# Substitutions in a minibinder against the copper chaperone PCu(A)C

The target was the copper chaperone PCu(A)C from Alphaproteobacteria.

Target sequence: MRRLFALCLVTATLAACQQAELGANDAWVRLPAVTGRPGAAYLTIRGGSEPTTLVAVSSPAAIRTELHEMKQEGGMMTMAPRRDVAVPAGQTVELKPGGIHVMLYDISPSVRAGSAVPLKLSFADGRVLEVSAKVKAAGDAD

Starting binder sequence: MKAEDLKKKLGENAKIIMEEEYDNGPSIILSYNYKGKEFHFEAFYRKKDKKVYVLLILDLQMPFNTKVEGEGFSKDEKVIAELIKKAAEELANQ

A model of the two together, with the target as the first chain:
């Protein structure tokens, strides 16, 4: 009886941690100032109960997308493609200015600031998330 | 449009940060110092209409947040350099 109560309490605590769900929020897109330049998408990913890896972000609003990473070293800026983004269990990963972002190539001319576009997040384990990204014009406040 | 030739036309005040050939045209990101003020520009040549743009990068952490500061009808690096110098001068005097 007493050992069973102690196990139940420990199990309830672990169950709360195991209920984390993979999610994404705060998605937004910045349109280019000039047609033909890429735009950029940013978002937050919340890790679920198990680690996973983001392998692609796509949108019907753009012909092609790539994951990229920005780095600053001694006042110099560099950008490089990335294959993927690791998402540890229960942790938040931000794709944000100055870090990892999604390049959006050839954004549809029908996309306007103030609207929203869907982003499709594809993970290595086969899961797919869809989020709505708010669209901002070049020069708009963050 | 080539980053080495653009750098040569701009001189010691310029530093090439990135050069990329996109499907719709080449792009060069650079810094340019004008009288002690440092600006970050993108020179983009759009193949479709053969028009060059000089874009001010507003935030180095978000280089796609830009504003058009100059336009031209040539990918000649001499012309592009003059657009960049003019843009830097105008921005510095604001």
């Amino acid at each position: 009886m007493r050992r069973l109560f102690a196990l139940c309490l420990v199990t309830a605590t672990l169950a709360a941690c195991q209920q984390a769900e993979l999610g994404a929020n705060d998605a937004w897109v910045r349109l280019p100032a000039v047609t033909g330049r890429p735009g950029a998408a940013y978002l937050t990913i919340r890790g679920g109960s198990e680690p996973t890896t983001l392998v692609a972000v796509s949108s019907p609003a753009a012909i092609r997308t790539e994951l990229h990473e920005m780095k600053q070293e001694g006042g110099m800026m560099t950008m490089a493609p990335r294959r993927d983004v690791a998402v540890p269990a229960g942790q938040t990963v931000e794709l944000k200015p100055g870090g990892i972002h999604v390049m959006l190539y050839d954004i549809s001319p029908s996309v306007r600031a103030g609207s929203a576009v869907p982003l499709k997040l594809s993970f290595a384990d086969g899961r797919v998330l869809e989020v709505s990204a708010k669209v901002k014009a070049a020069g708009d406040a963050d | 449009m080539k980053a080495e030739d653009l750098k040569k036309k701009l001189g010691e005040n310029a530093k090439i940060i990135m050069e990329e050939e996109y499907d719709n045209g080449p792009s060069i990101i650079l810094s340019y110092n004008y009288k002690g003020k440092e600006f970050h520009f993108e020179a983009f040549y759009r193949k479709k209409d053969k028009k060059v743009y000089v874009l001010l990068i507003l935030d180095l952490q978000m280089p796609f947040n830009t504003k058009v500061e100059g336009e031209g009808f040539s990918k000649d690096e001499k012309v592009i350099a003059e657009l960049i110098k003019k843009a830097a001068e105008e921005l510095a005097n604001q």

All structures and binding effects described here were computed, and none were measured.

## 1. S27E

The bottom line on S27E was poorer predicted binding. Ser27, on the binder's second strand, had only grazed target Arg37, and the glutamate mutant could not be placed on the target with confidence. A nearby arginine might seem to invite an acid, but there may have been too little room for the longer side chain. The starting sequence remained the working design.

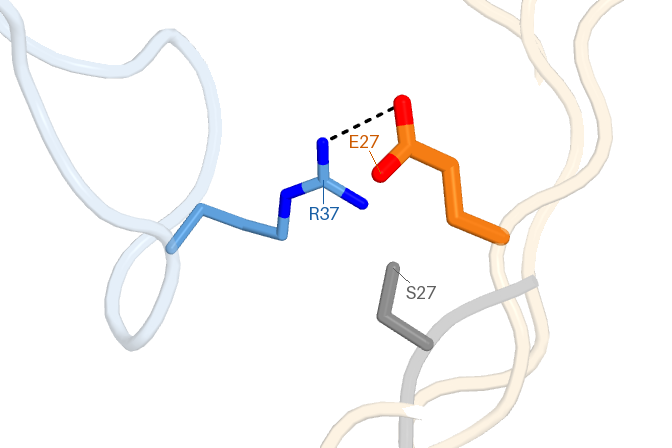
S27E beside target Arg37, with the old side chain gray, the new one orange and target residues blue. In every panel, a dashed line is a polar contact in that particular model; the text goes by what most predictions agree on, which may be fewer bonds.

## 2. F44M

The F44M mutant was predicted to reduce affinity. Phe44, on the binder's third strand, had lain against Val34, Gly36 and Arg37 of a target loop. Methionine lost Gly36, as did binder Asn24, although binder Arg46 picked up Val34. A flexible chain probably supported this loop less well than a flat ring, and Phe44 stayed.

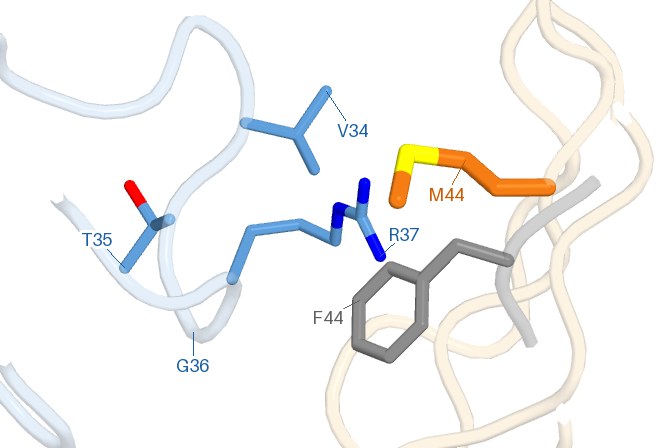
F44M with target Val34, Thr35, Gly36 and Arg37.

## 3. F44Y

With F44Y in place, the binder was expected to hold the target better. Tyrosine still rested on target Val34 and Arg37, and exchanged packing against Gly36 for a hydrogen bond to its backbone. Binder Ile17 also gained a backbone hydrogen bond to target Met77, while binder Glu20 and Tyr22 reached target Met79. The likely advantage was a polar anchor added without sacrificing the ring. F44Y entered the working design.

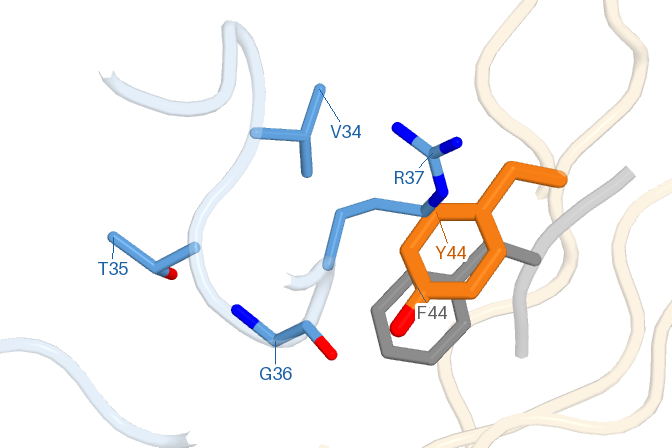
F44Y with target Val34, Thr35, Gly36 and Arg37.

## 4. E20M

When E20M was tried, modelled binding rose. Both side chains at this first-strand position leaned on target Met79, but methionine was presumably the better partner for that nonpolar surface. Binder Asp23 also settled against target Tyr105 and no longer sat near the like charge of target Asp106, while binder Tyr22 let go of Met79. E20M was carried forward alongside F44Y.

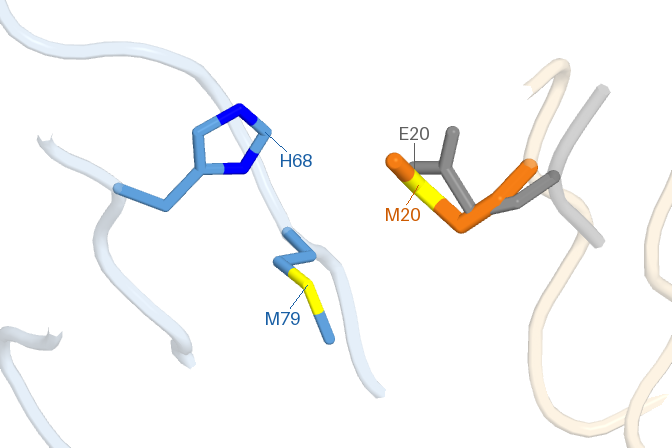
E20M with target His68 and Met79.

## 5. S27K

S27K came down to much poorer predicted binding. Binder Ser27 had no consistent target contact in the working design, yet lysine left no reliable model of the complex. Since both charges had fared badly, size or the burial of a charge was a plausible common cause, perhaps compounded here by repulsion from target Arg37. Serine was retained.

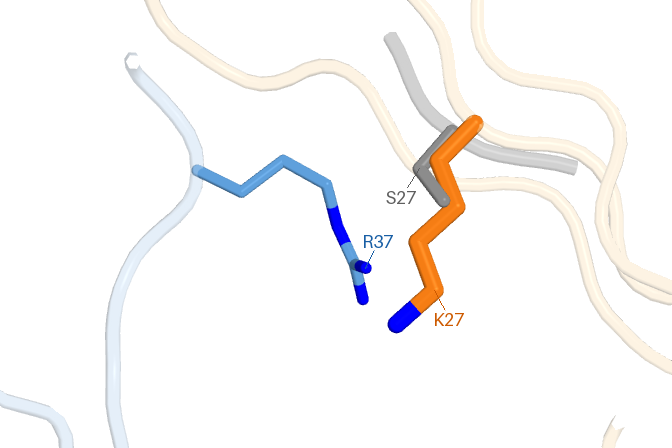
S27K beside target Arg37.

## 6. I17V

The I17V mutant was classed as neutral for predicted affinity. Ile17, on the binder's first strand, had both nestled against target Met77 and shared a backbone hydrogen bond with it. Valine preserved the packing without the bond, apparently at little cost. The working design kept isoleucine.

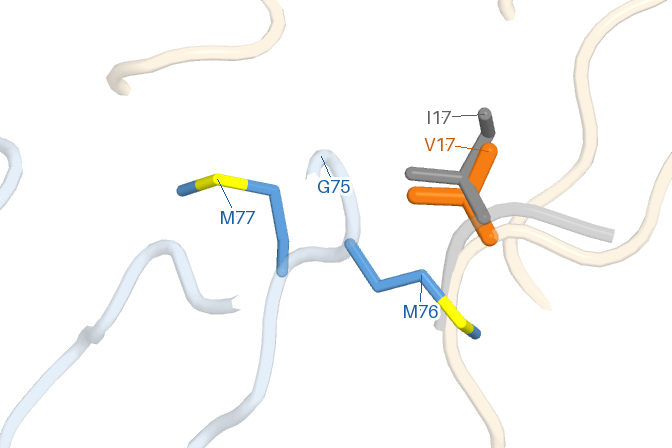
I17V with target Gly75, Met76 and Met77.

## 7. E42Q

Carrying E42Q, the binder was expected to bind far more weakly. Glu42, on its third strand, had lain against target Arg37 and formed a salt bridge with it. Glutamine has nearly the same shape but no charge, and it yielded no trustworthy binding arrangement. This pointed to the charge itself as essential, and Glu42 stayed.

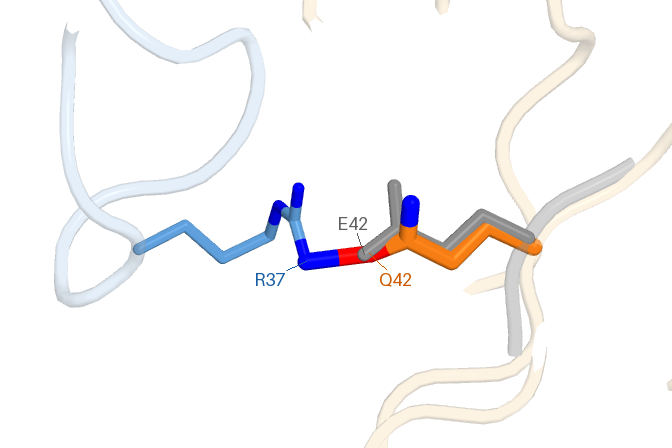
E42Q beside target Arg37.

## 8. I17L

On trying I17L, computed binding held steady. Leucine kept the backbone hydrogen bond to target Met77 but lost the packing, which binder Ile29 now supplied. Binder Asp23 also drifted back toward target Asp106. Position 17 seemed tolerant of different aliphatic shapes, and the substitution was not adopted.

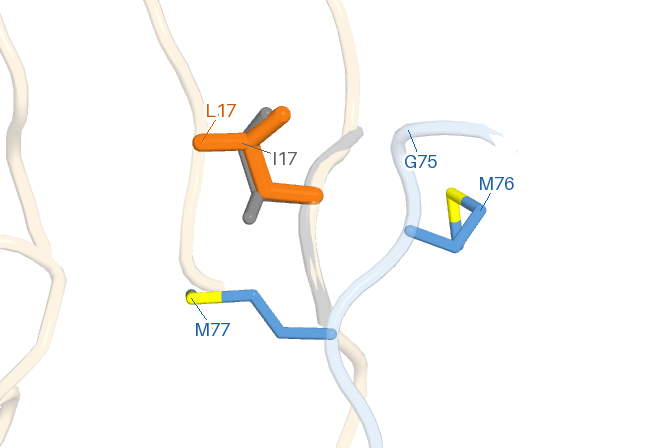
I17L with target Gly75, Met76 and Met77.

## 9. L60I

The upshot of L60I was essentially unchanged predicted binding. Leu60, in a binder loop, had rested on target Met77, whereas isoleucine only brushed it. The hydrogen bond from binder Tyr22 to target Arg37 also disappeared. Neither contact appeared decisive, and the working design stood.

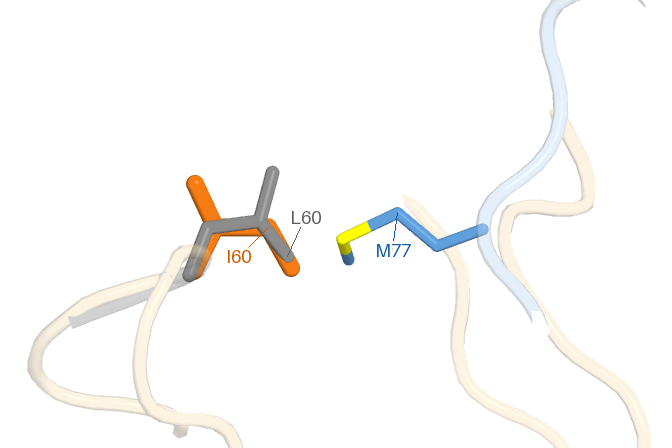
L60I beside target Met77.

## 10. Y53K

The Y53K mutant fell among those predicted to lower affinity. Lysine, on the binder's fourth strand, still touched target Val34 as tyrosine had, and binder Val68 gained target Ala33. However, binder Tyr44 lost its hydrogen bond to target Gly36, and binder Glu42 no longer packed against target Arg37. The ring may have helped seat this whole target loop, and Tyr53 was kept.

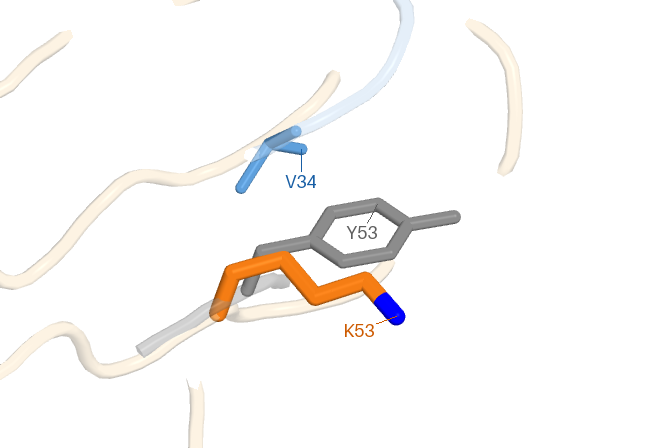
Y53K beside target Val34.

## 11. E42K

With E42K, the binder was predicted to bind far worse. Lysine replaced the salt-bridge partner of target Arg37 with a like charge, and no convincing complex emerged. Together with the glutamine result, this argued that binder position 42 needed an acid, so it remained glutamate.

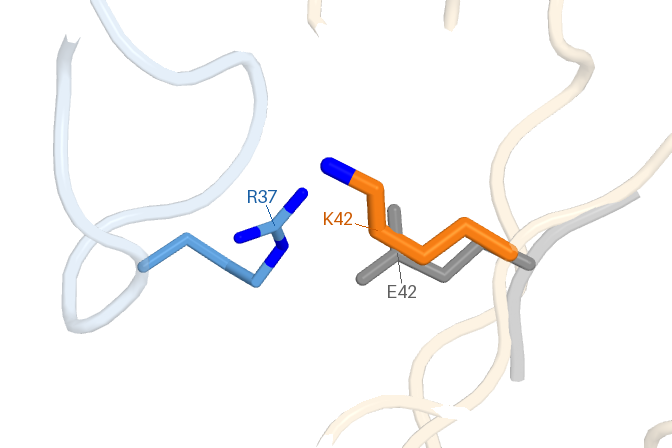
E42K beside target Arg37, with the mutant laid onto the earlier design's pose.

## 12. N24Y

Trying N24Y lowered modelled binding. Asn24, in a binder loop, had sat against target Gly36 and hydrogen-bonded to both its backbone and target Asp106. Tyrosine gave up these interactions to lie on target Arg37 and Pro38, both of which binder Tyr22 lost. The new ring seemed to displace a neighbour while forfeiting well-matched polar contacts, and it was discarded.

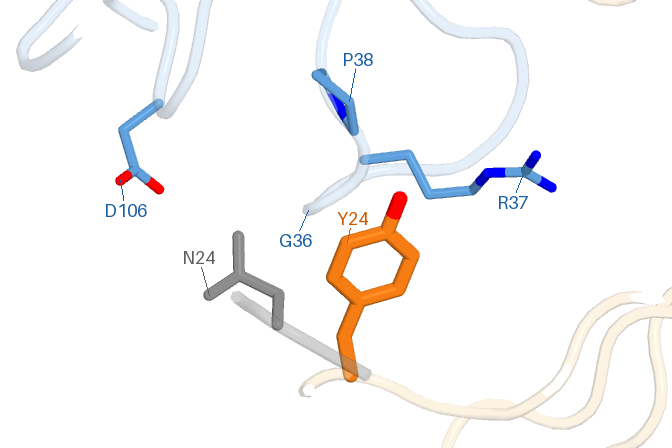
N24Y with target Gly36, Arg37, Pro38 and Asp106.

## 13. Y22D

The net result of Y22D was far poorer predicted binding. Tyr22, on the binder's first strand, had covered target Arg37, Pro38 and Met103 and hydrogen-bonded to the arginine. Aspartate scarcely reached Pro38, and binder Asp23, Asn24 and Glu42 all lost packing too. A short acid was probably unable to fill this broad, partly nonpolar patch. Tyr22 stayed.

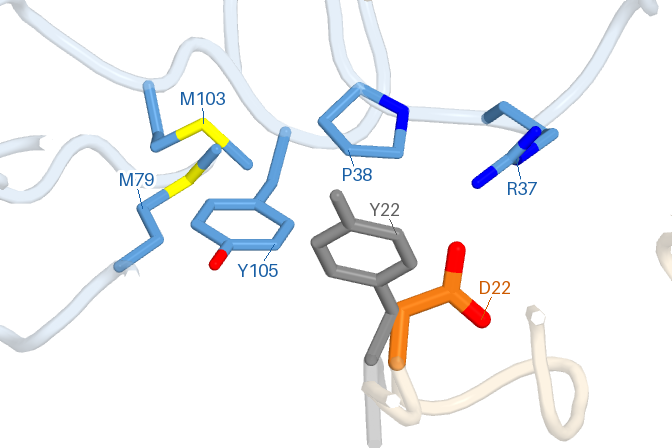
Y22D with target Arg37, Pro38, Met79, Met103 and Tyr105.

## 14. N24D

The N24D mutant was predicted to reduce affinity sharply. Aspartate only skimmed target Thr35, Gly36 and Arg37, without either of asparagine's hydrogen bonds, and binder Tyr22 lost target Met103. Asparagine's amide can donate to both a backbone carbonyl and target Asp106, whereas a carboxylate cannot and would repel that acid. Both substitutions at this position thus suggested a need for a compact donor, and Asn24 was retained.

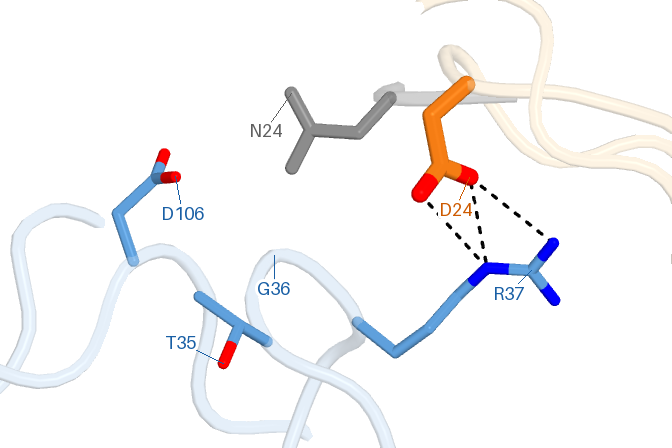
N24D with target Thr35, Gly36, Arg37 and Asp106.

## 15. I16R

With I16R in place, the binder was expected to bind about as well as before. Isoleucine and arginine alike made only glancing contact with target Met76, though binder Tyr22 lost its hydrogen bond to target Arg37. This first-strand position was probably too peripheral to matter much, and the working design was unchanged.

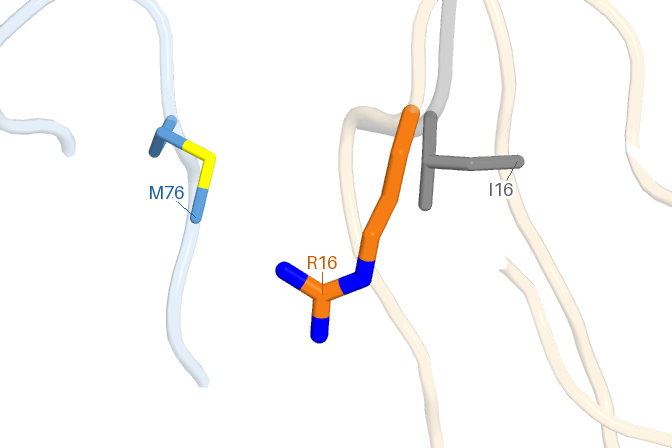
I16R beside target Met76.

## 16. Y44E

When Y44E was tried, computed binding dropped steeply. Binder Tyr44 had spanned target Val34, Gly36 and Arg37 and hydrogen-bonded to the Gly36 backbone, while glutamate left the complex without a dependable model. Another acid near Arg37 apparently could not replace an aromatic face, in keeping with the earlier methionine result. Tyr44 remained.

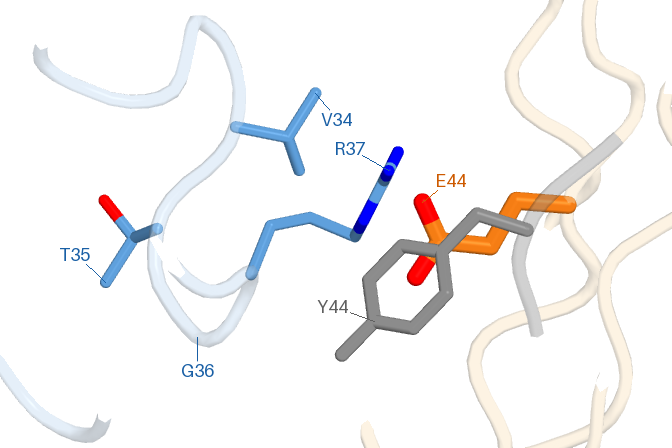
Y44E with target Val34, Thr35, Gly36 and Arg37.

## 17. M62D

The bottom line on M62D was greatly improved predicted binding. Met62, in a binder loop, had rested on target Pro97 and Asp142. Aspartate kept Pro97 and added a salt bridge to target Arg30 and a hydrogen bond to target Tyr42, which presumably outweighed the like charge of nearby Asp142.

Binder Gln61 also gained a hydrogen bond to target Gln72, and binder Tyr44 gained one to the backbone of target Arg37. Binder Met20 lost target Met79 and binder Tyr22 lost Arg37, so neither pairing appeared indispensable. M62D joined the working design.

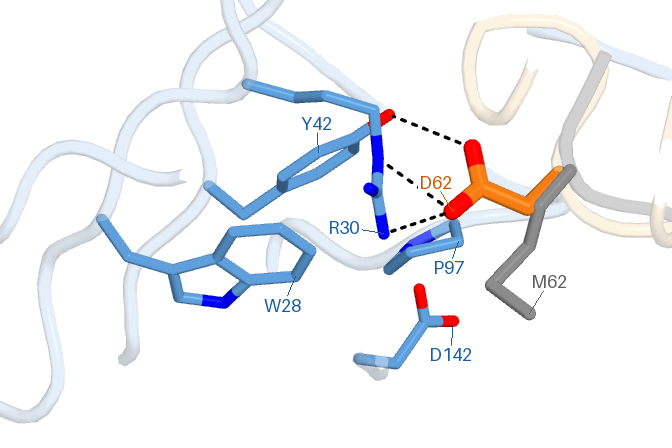
M62D with target Trp28, Arg30, Tyr42, Pro97 and Asp142.

## The final design and the target's preferences

The best design carried E20M+F44Y+M62D. It was predicted to bind far better than the starting sequence, with a confidently modelled interface.

Final binder sequence: MKAEDLKKKLGENAKIIMEMEYDNGPSIILSYNYKGKEFHFEAYYRKKDKKVYVLLILDLQDPFNTKVEGEGFSKDEKVIAELIKKAAEELANQ

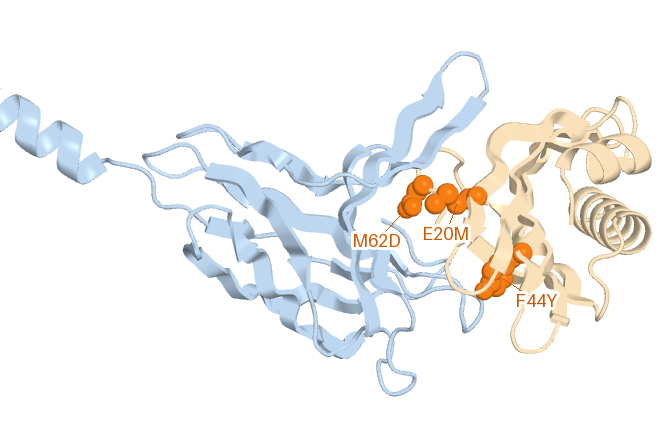
The whole final complex, with the target pale blue, the binder pale orange and side chains differing from the start shown as orange spheres.

The predictions favored an acidic partner for each of two target arginines: binder Glu42 for Arg37, and binder Asp62 for Arg30 and the adjacent Tyr42. Along the target loop from Val34 to Pro38, they favored aromatic rings at binder positions 22, 44 and 53, with tyrosine best at 44, probably because it could also bond to the backbone. Binder position 24 did best with asparagine, bridging target Gly36 and Asp106.

Near target Met77 and Met79, the models tolerated aliphatic exchanges at binder positions 17 and 60 and preferred methionine to glutamate at 20, although its direct contact did not persist. Binder Phe64 lay against target Pro38, Ala40, Met79, His101 and Met103, but was never varied.

The predictions disfavored neutralizing or reversing the charge of binder Glu42, putting long charged side chains at 27, and replacing Asn24 with an acid or a bulky ring. They also argued against trading the rings at 22, 44 and 53 for charged or flexible side chains, and against assuming that any acid placed near target Arg37 would help.